How does a small helical protein grip a surface that is part greasy and part charged? The site considered here, on a SnoaL-like domain-containing protein from Mycobacteriales, mixes small alanines and larger hydrophobic side chains with acids, arginines and loop backbone. A binder has to cover the nonpolar parts without leaving polar groups stranded away from water.

The target sequence: MQGWEIDVREQVRQTLSDYTAATDRFDLHALAGCFAPDGVLEFTGGVEPLKGPAAIEAGLGSAMARDPDPHRQAPTHVRHHVSSIRFGSVNRDRVEVSSYFAVHTDVGLDHWGRYRDVLVEGDGRWLFAHRRITVDAFAAASLMR

The starting design, a 65-residue minibinder: SEQDEIFEMAKRILRILKDLKKKAEEEGDEAGEIAINRLIAFILYFAGRFLSPEMIEELLEIMRN

Modelled complex:
Amino acid sequence: MQGWEIDVREQVRQTLSDYTAATDRFDLHALAGCFAPDGVLEFTGGVEPLKGPAAIEAGLGSAMARDPDPHRQAPTHVRHHVSSIRFGSVNRDRVEVSSYFAVHTDVGLDHWGRYRDVLVEGDGRWLFAHRRITVDAFAAASLMR
Amino acid sequence: SEQDEIFEMAKRILRILKDLKKKAEEEGDEAGEIAINRLIAFILYFAGRFLSPEMIEELLEIMRN
């Protein structure tokens, strides 16, 4: 593996970690900053995809401000564990990568699923051009359904 | 105007929350960070119902750096 490819893979892993850290702190501004200007956040089977950092921050903020179940305890701890990171095509300006996530909250294993990602290079960072999130299942006791 | 009053109030609140968030981060207070981030999201959601796109962009800019 050539040195430029190692550098790209490590920078992509950094962005995956930055997104995770932001999500676990509910930091939607930092989360949106992981996306390219025309980057798309998509949930499989969900609402319309969100395009661009401003729309991503506002759209997730709107969803978070709503309380679909006021009787459910909000989590005090969220930990996304990202694993089985599998690189597809890796180019100097574009990367495809997939991974699993498992989310632990106050109830233990809360929900899990898959990321399917495209990243592009911009201004010395690798940013999501597209992140597709598929939630495969929720535990019965989930706090985040 | 009422829109201008909401905008100025939102700016003041977000600046305070930004400072409190920085302090929570420095102290390792994760629960505080989460609570503050939820308040920021609520302010942007509520204010966004009344403000122009240009005003929303200014609020988002306050949260940068």

The structures and binding effects described here may be plausible, but all are computed and none is measured. The starting design has no reliably predicted position on the target. Each candidate is compared with the working design, the best one so far, and every edit is to the binder.

Q: What does E30T+E33D do?

A: It comes out behind in the prediction and is dropped. Both edits shorten side chains in helix 2, and the first removes a negative charge. The binder has no dependable placement before or after, so contacts cannot explain the loss.

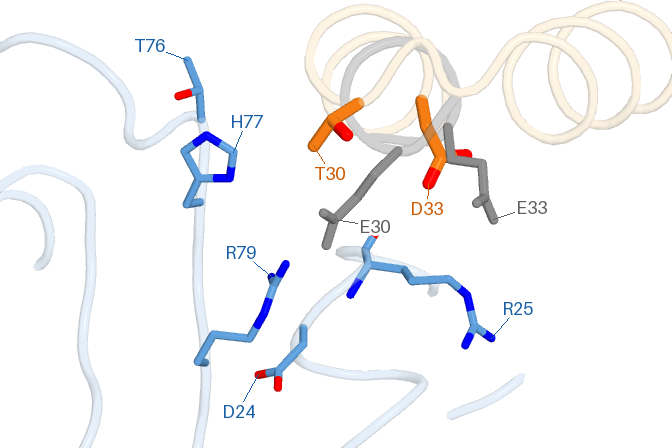
E30T+E33D near target R25, T76 and R79, with old side chains in gray, new ones in orange and target residues in blue. Each close-up shows one of several predicted models, with close polar atoms joined by dashes; only those that persist from model to model count as bonds in the text.

Q: How does A41V fare?

A: The predicted effect is neutral. Valine adds two methyl groups to the middle of helix 2, but the model still cannot settle where the binder sits. The working design is unchanged.

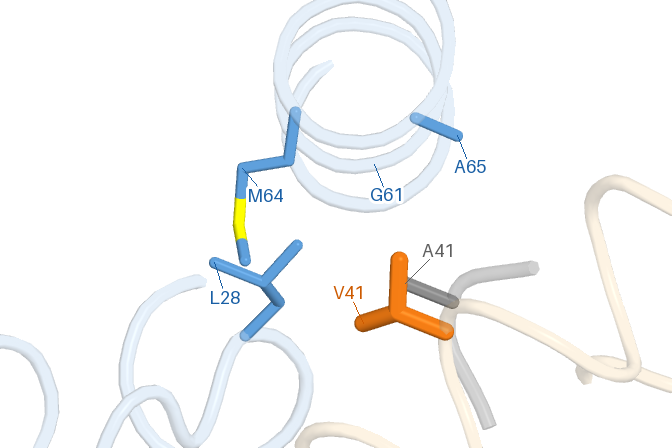
A41V with target L28, G61, M64 and A65.

Q: And F42L, one position along?

A: It is predicted to be harmless, with no gain either. Trading an aromatic ring for a smaller aliphatic group leaves the placement uncertain, and F42 stays.

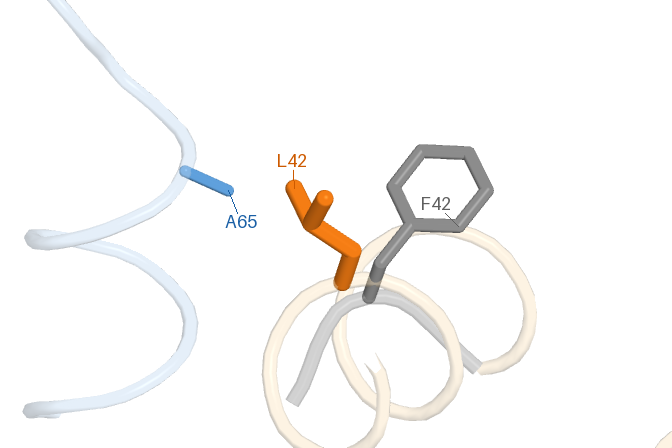
F42L with target A65.

Q: What happens with A41I?

A: This edit is predicted to strengthen binding greatly, and it enters the working design. The binder now has a well-defined position, with I41 resting against target L28, G61 and M64. Isoleucine is only one carbon larger than valine, so the likely explanation is reach: it can fill a hydrophobic patch that alanine and valine fall short of.

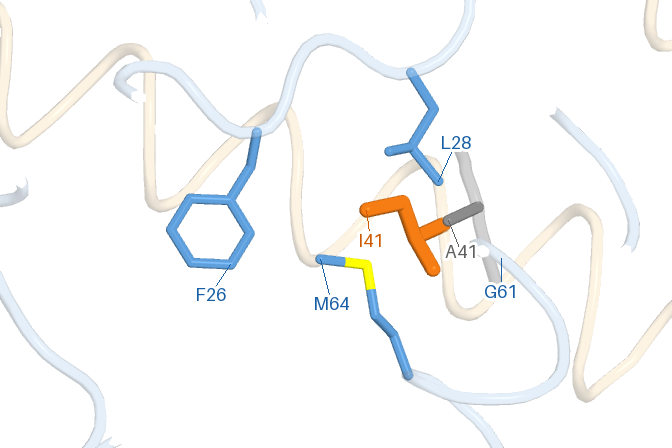
A41I with target F26, L28, G61 and M64.

Q: What about K21T+I41L?

A: The candidate comes out far behind in the prediction, and its placement becomes uncertain. K21, in helix 1, formed a salt bridge with target D27, which threonine cannot do. Leucine is as greasy as isoleucine but branches farther from the backbone, so it may fit target L28, G61 and M64 less well. Either edit could be responsible, and neither is kept.

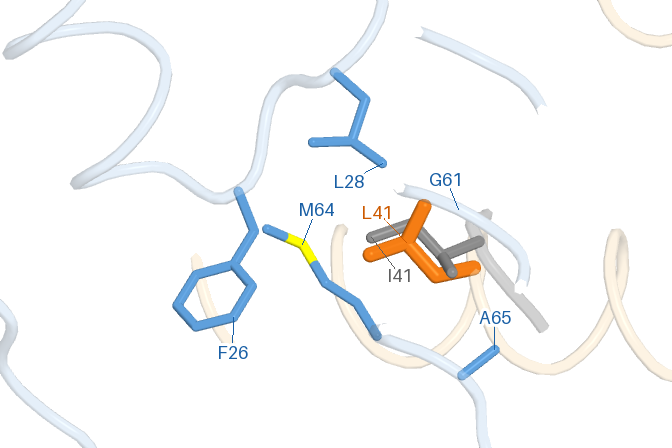
The I41L edit with target F26, L28, G61, M64 and A65.

Q: What does N37W do in helix 2?

A: It is predicted to destabilize the complex severely. N37 hydrogen-bonds to the backbone of target R25 while lying against target F26 and D27. With tryptophan there, the model no longer finds a convincing arrangement. A bulky ring probably cannot occupy the space of a small amide or reproduce its bond, and N37 stays.

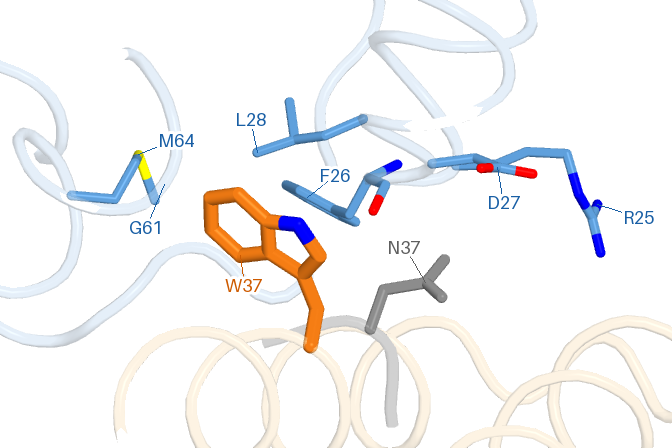
N37W with target R25, F26, D27 and L28.

Q: How does E30Q+I34V compare?

A: It comes out level in the prediction and is not adopted. The salt bridge from E30 to target R79 becomes a hydrogen bond from glutamine, and V34 touches target R25 and F26 just as I34 did. Both edits preserve a contact, which may be why so little changes.

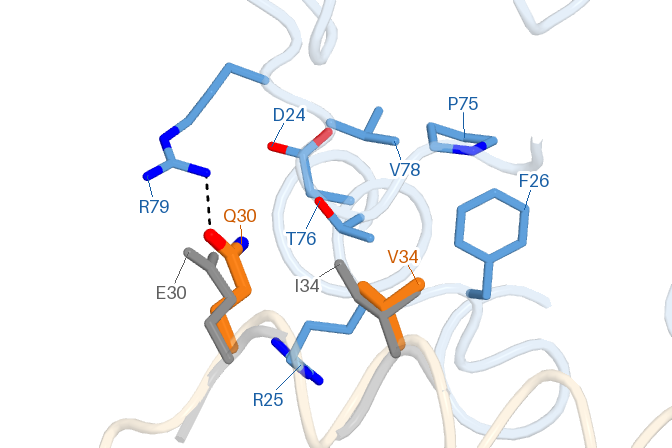
E30Q+I34V with target R25, F26 and R79.

Q: What is the effect of R38F?

A: The candidate is predicted to bind more weakly and is set aside. R38, in helix 2, lies against target F26. Two aromatic rings might seem a natural match, but with phenylalanine the binder's position becomes doubtful. Arginine's flexibility or charge appears to offer something the ring lacks.

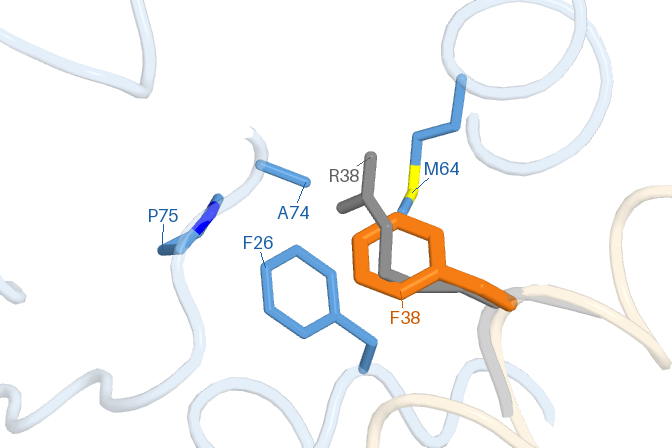
R38F with target F26, M64, A74 and P75.

Q: Where does L44Y lead?

A: It is predicted to be helpful and joins the working design. L44, in helix 2, had no consistent contact with the target. Tyrosine both leans on target E57 and hydrogen-bonds to it, a sensible pairing of a ring and hydroxyl with glutamate's carbon chain and carboxylate.

The binder also shifts. R38 gains a hydrogen bond to the backbone of target P75, I41 reaches target F26, and Y45 moves from target E57 and A58 to A65. The E30 salt bridge with target R79 is lost. The benefit may come from this repositioning as well as from the tyrosine's own contacts.

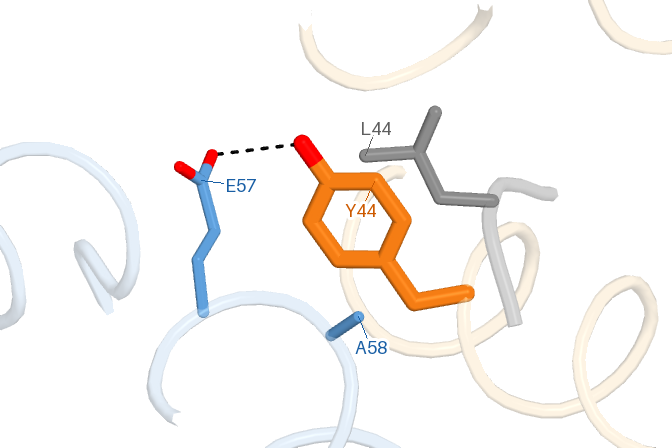
L44Y with target E57 and A58.

Q: What about L60A, in helix 3?

A: This candidate is predicted to bind more tightly and becomes the working design. Leucine touched target A54, E57 and A58, while alanine meets only the first two. Elsewhere, R38 adds a hydrogen bond to the backbone of target T76, Y44 reaches target G61, and I56 reaches target A58. In exchange, E33 loses a salt bridge with target R25, I41 leaves target G61, and Y45 leaves target S62.

Target A54 and A58 offer little relief on their helix, so a smaller side chain opposite them plausibly lets the two surfaces settle together.

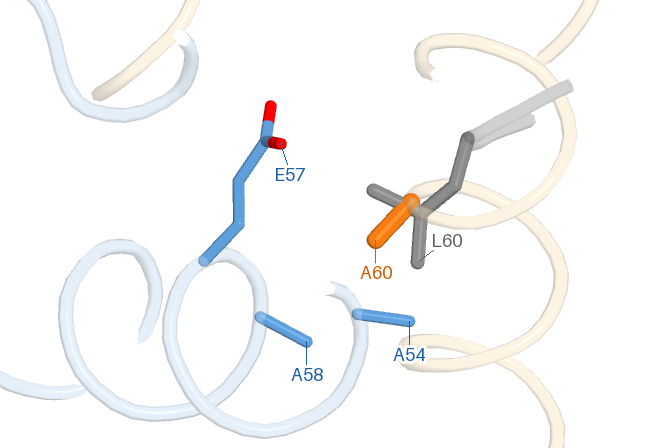
L60A with target A54, E57 and A58.

Q: How does G48D fare?

A: It is predicted to be very harmful and is discarded. G48, in helix 2, only grazes target S62, whereas aspartate presses against it. M63 gains a backbone hydrogen bond to target H29, but I56 loses target A58 and A60 loses target E57. A charged side chain in such close quarters may be costly to shield from water and may nudge helix 3 out of place.

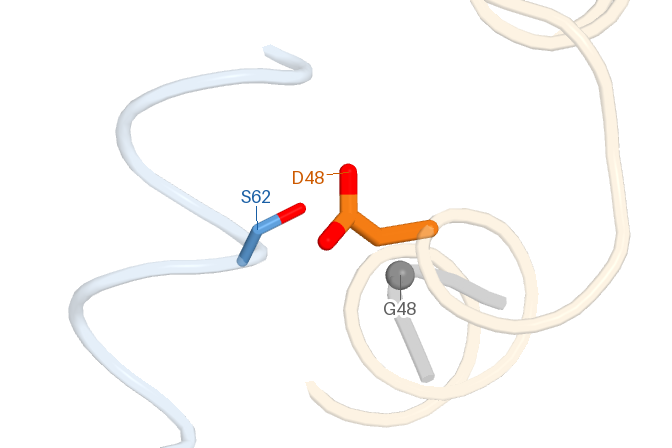
G48D with target S62.

Q: What does R38F do now that the working design has Y44 and A60?

A: It is predicted to weaken binding sharply, and R38 is retained. Phenylalanine keeps the contact with target F26, but arginine's hydrogen bonds to the backbone of target P75 and T76 disappear. A rigid, nonpolar ring seems poorly suited to a spot beside that loop's polar backbone.

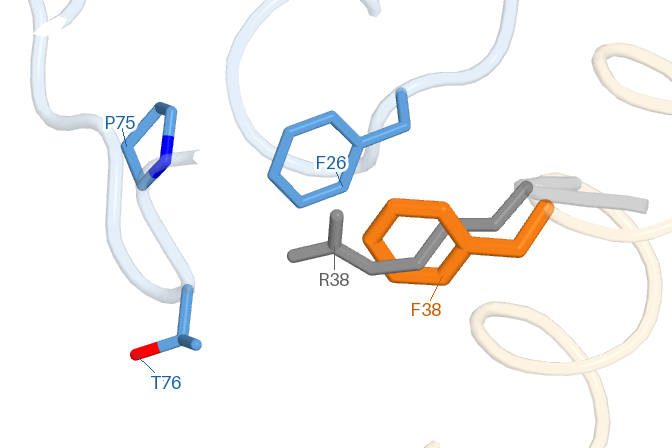
R38F with target F26, P75 and T76.

Q: And G48S?

A: Serine comes out behind in the prediction, though by less than aspartate did. It too sits against target S62, and new salt bridges from E30 and E33 to target R25 do not make up the loss. The two substitutions together suggest that there is little room here, with extra size or charge making matters worse. Glycine stays.

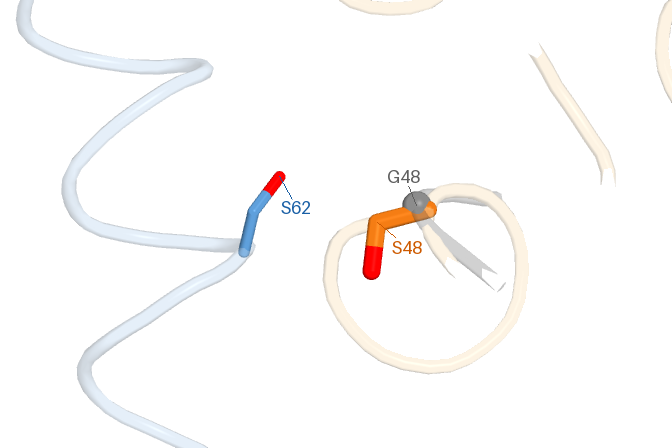
G48S with target S62.

Q: What happens with I56V+E57I?

A: The pair is predicted to stabilize the complex and is carried forward. In helix 3, V56 keeps the contact that isoleucine had with target A58. The binder's E57 lay against target A54 and A55 and hydrogen-bonded to the backbone of the latter. I57 gives up that bond but covers both alanines and target A58 too. A hydrophobic side chain plausibly suits these methyl groups better than a carboxylate, although the two edits cannot be credited separately.

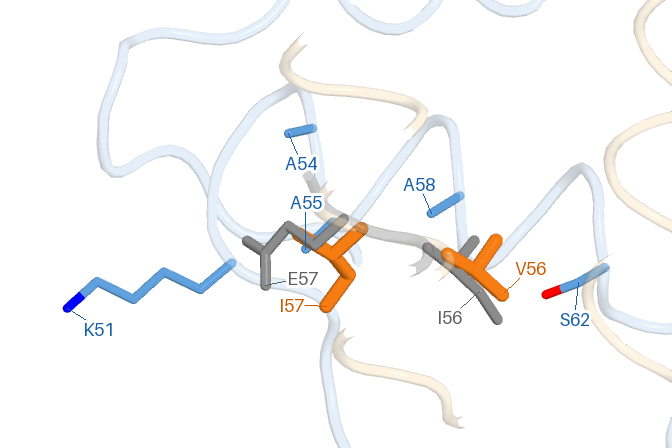
I56V+E57I with target A54, A55 and A58.

Q: What does the charge reversal E25R do?

A: The prediction is essentially unchanged, so the edit is not kept. E25, in helix 1, sits near the similarly charged target D27. Arginine removes that pairing but finds no lasting partner. Meanwhile E33 moves close to target D27, and A60 loses a contact with target A58 that it has in the current working design. One repulsion may simply have replaced another.

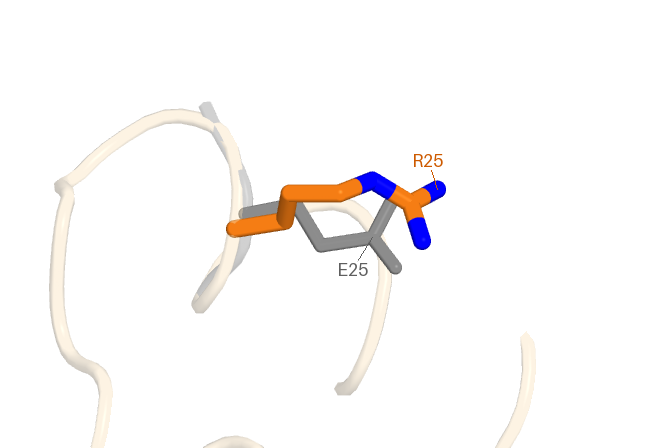
E25R, with no target residue close enough to be drawn.

Q: How does M63P compare?

A: It is predicted to weaken binding and is dropped. M63 only brushes target H29 and E57, and proline makes no regular contact. The losses extend to its neighbors: A60 leaves target A58, and R64 leaves target P53 and A54. Proline lacks the backbone NH that a helix uses for hydrogen bonding, so it probably distorts the end of helix 3.

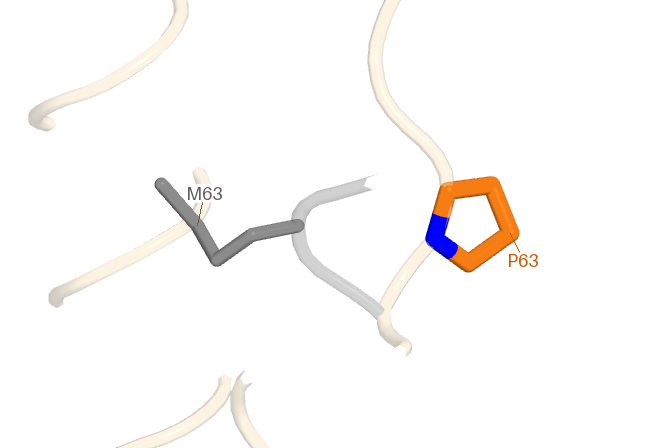
M63P, with the old binder laid onto the new pose and no target residue close enough to be drawn.

Q: What about A31P?

A: This proline is predicted to be harmless, but brings no benefit and is not adopted. Neither residue engages the target consistently. Position 31 lies near the start of helix 2, where proline is generally easier to accommodate.

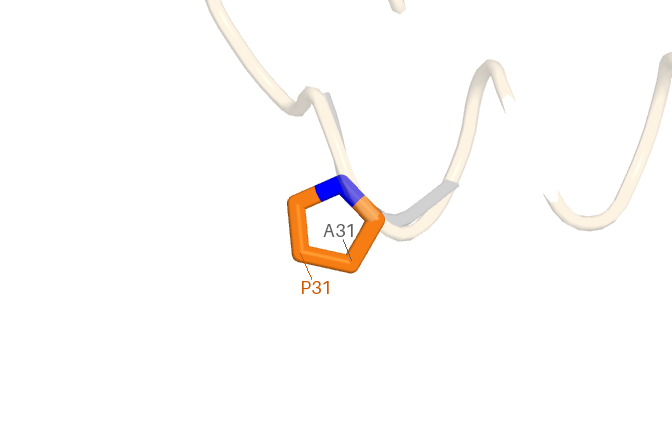
A31P, with no target residue close enough to be drawn.

Q: What is the effect of E27A?

A: It comes out even in the prediction. This helix 1 position has no sustained target contact as either glutamate or alanine, so its charge appears unimportant to the interface. E27 remains.

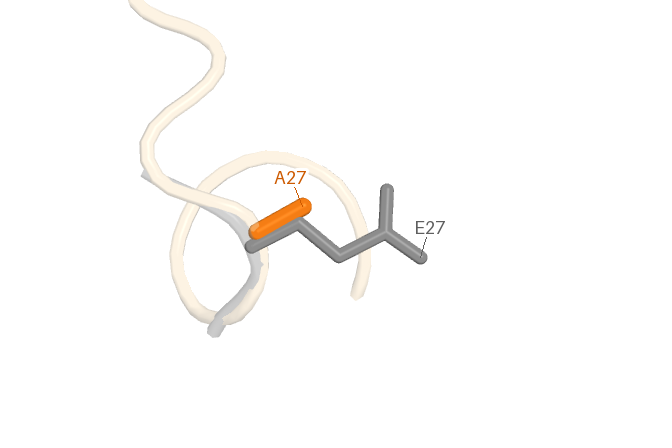
E27A, with no target residue close enough to be drawn.

Q: How does R38K fare?

A: Predicted binding is about the same, and the working design keeps arginine. Lysine still lies against target F26, but the hydrogen bonds to target P75 and T76 vanish, as does one from R49 to the backbone of target A65. Losing the P75 and T76 bonds is therefore unlikely to explain phenylalanine's poor showing by itself. What arginine and lysine share, a flexible chain with a positive tip, probably matters more.

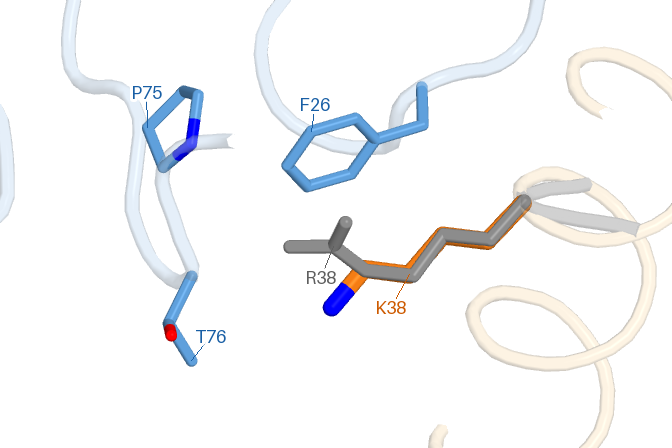
R38K with target F26, P75 and T76.

The best design overall carries A41I+L44Y+I56V+E57I+L60A. It comes out far ahead of the start in the prediction, with a confidently modelled interface.

Its sequence: SEQDEIFEMAKRILRILKDLKKKAEEEGDEAGEIAINRLIIFIYYFAGRFLSPEMVIELAEIMRN

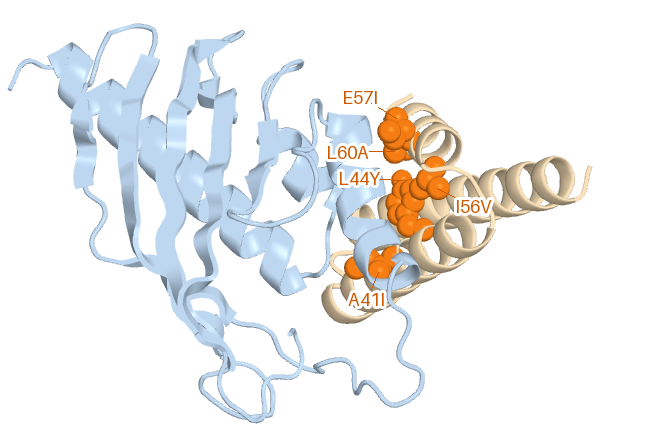
The whole final complex, with the target in pale blue, the binder in pale orange and side chains that differ from the start as orange spheres.

What the predictions favor for this target is a close hydrophobic fit bordered by polar contacts. Helix 2 supplies the center, with isoleucine at 41 against target F26 and L28, and tyrosine at 44 meeting target E57 and G61. Position 37 favors a small amide that can bond to the target's R25 backbone, and position 38 a flexible, positive side chain beside target F26. I34, Y45, R49 and the salt bridge from K21 to target D27 extend the modelled interface, though none was tested alone.

Helix 3 covers the target's alanine patch at A54, A55 and A58. Here the predictions favor a small alanine at 60 and the hydrophobic pairing of V56 and I57, with R64 resting against target H29, P53 and A54. They argue against bulky rings at 37 and 38, replacing the glycine at 48 with serine or aspartate, and proline at 63. The charge changes tried at 25 and 27 offer no predicted gain.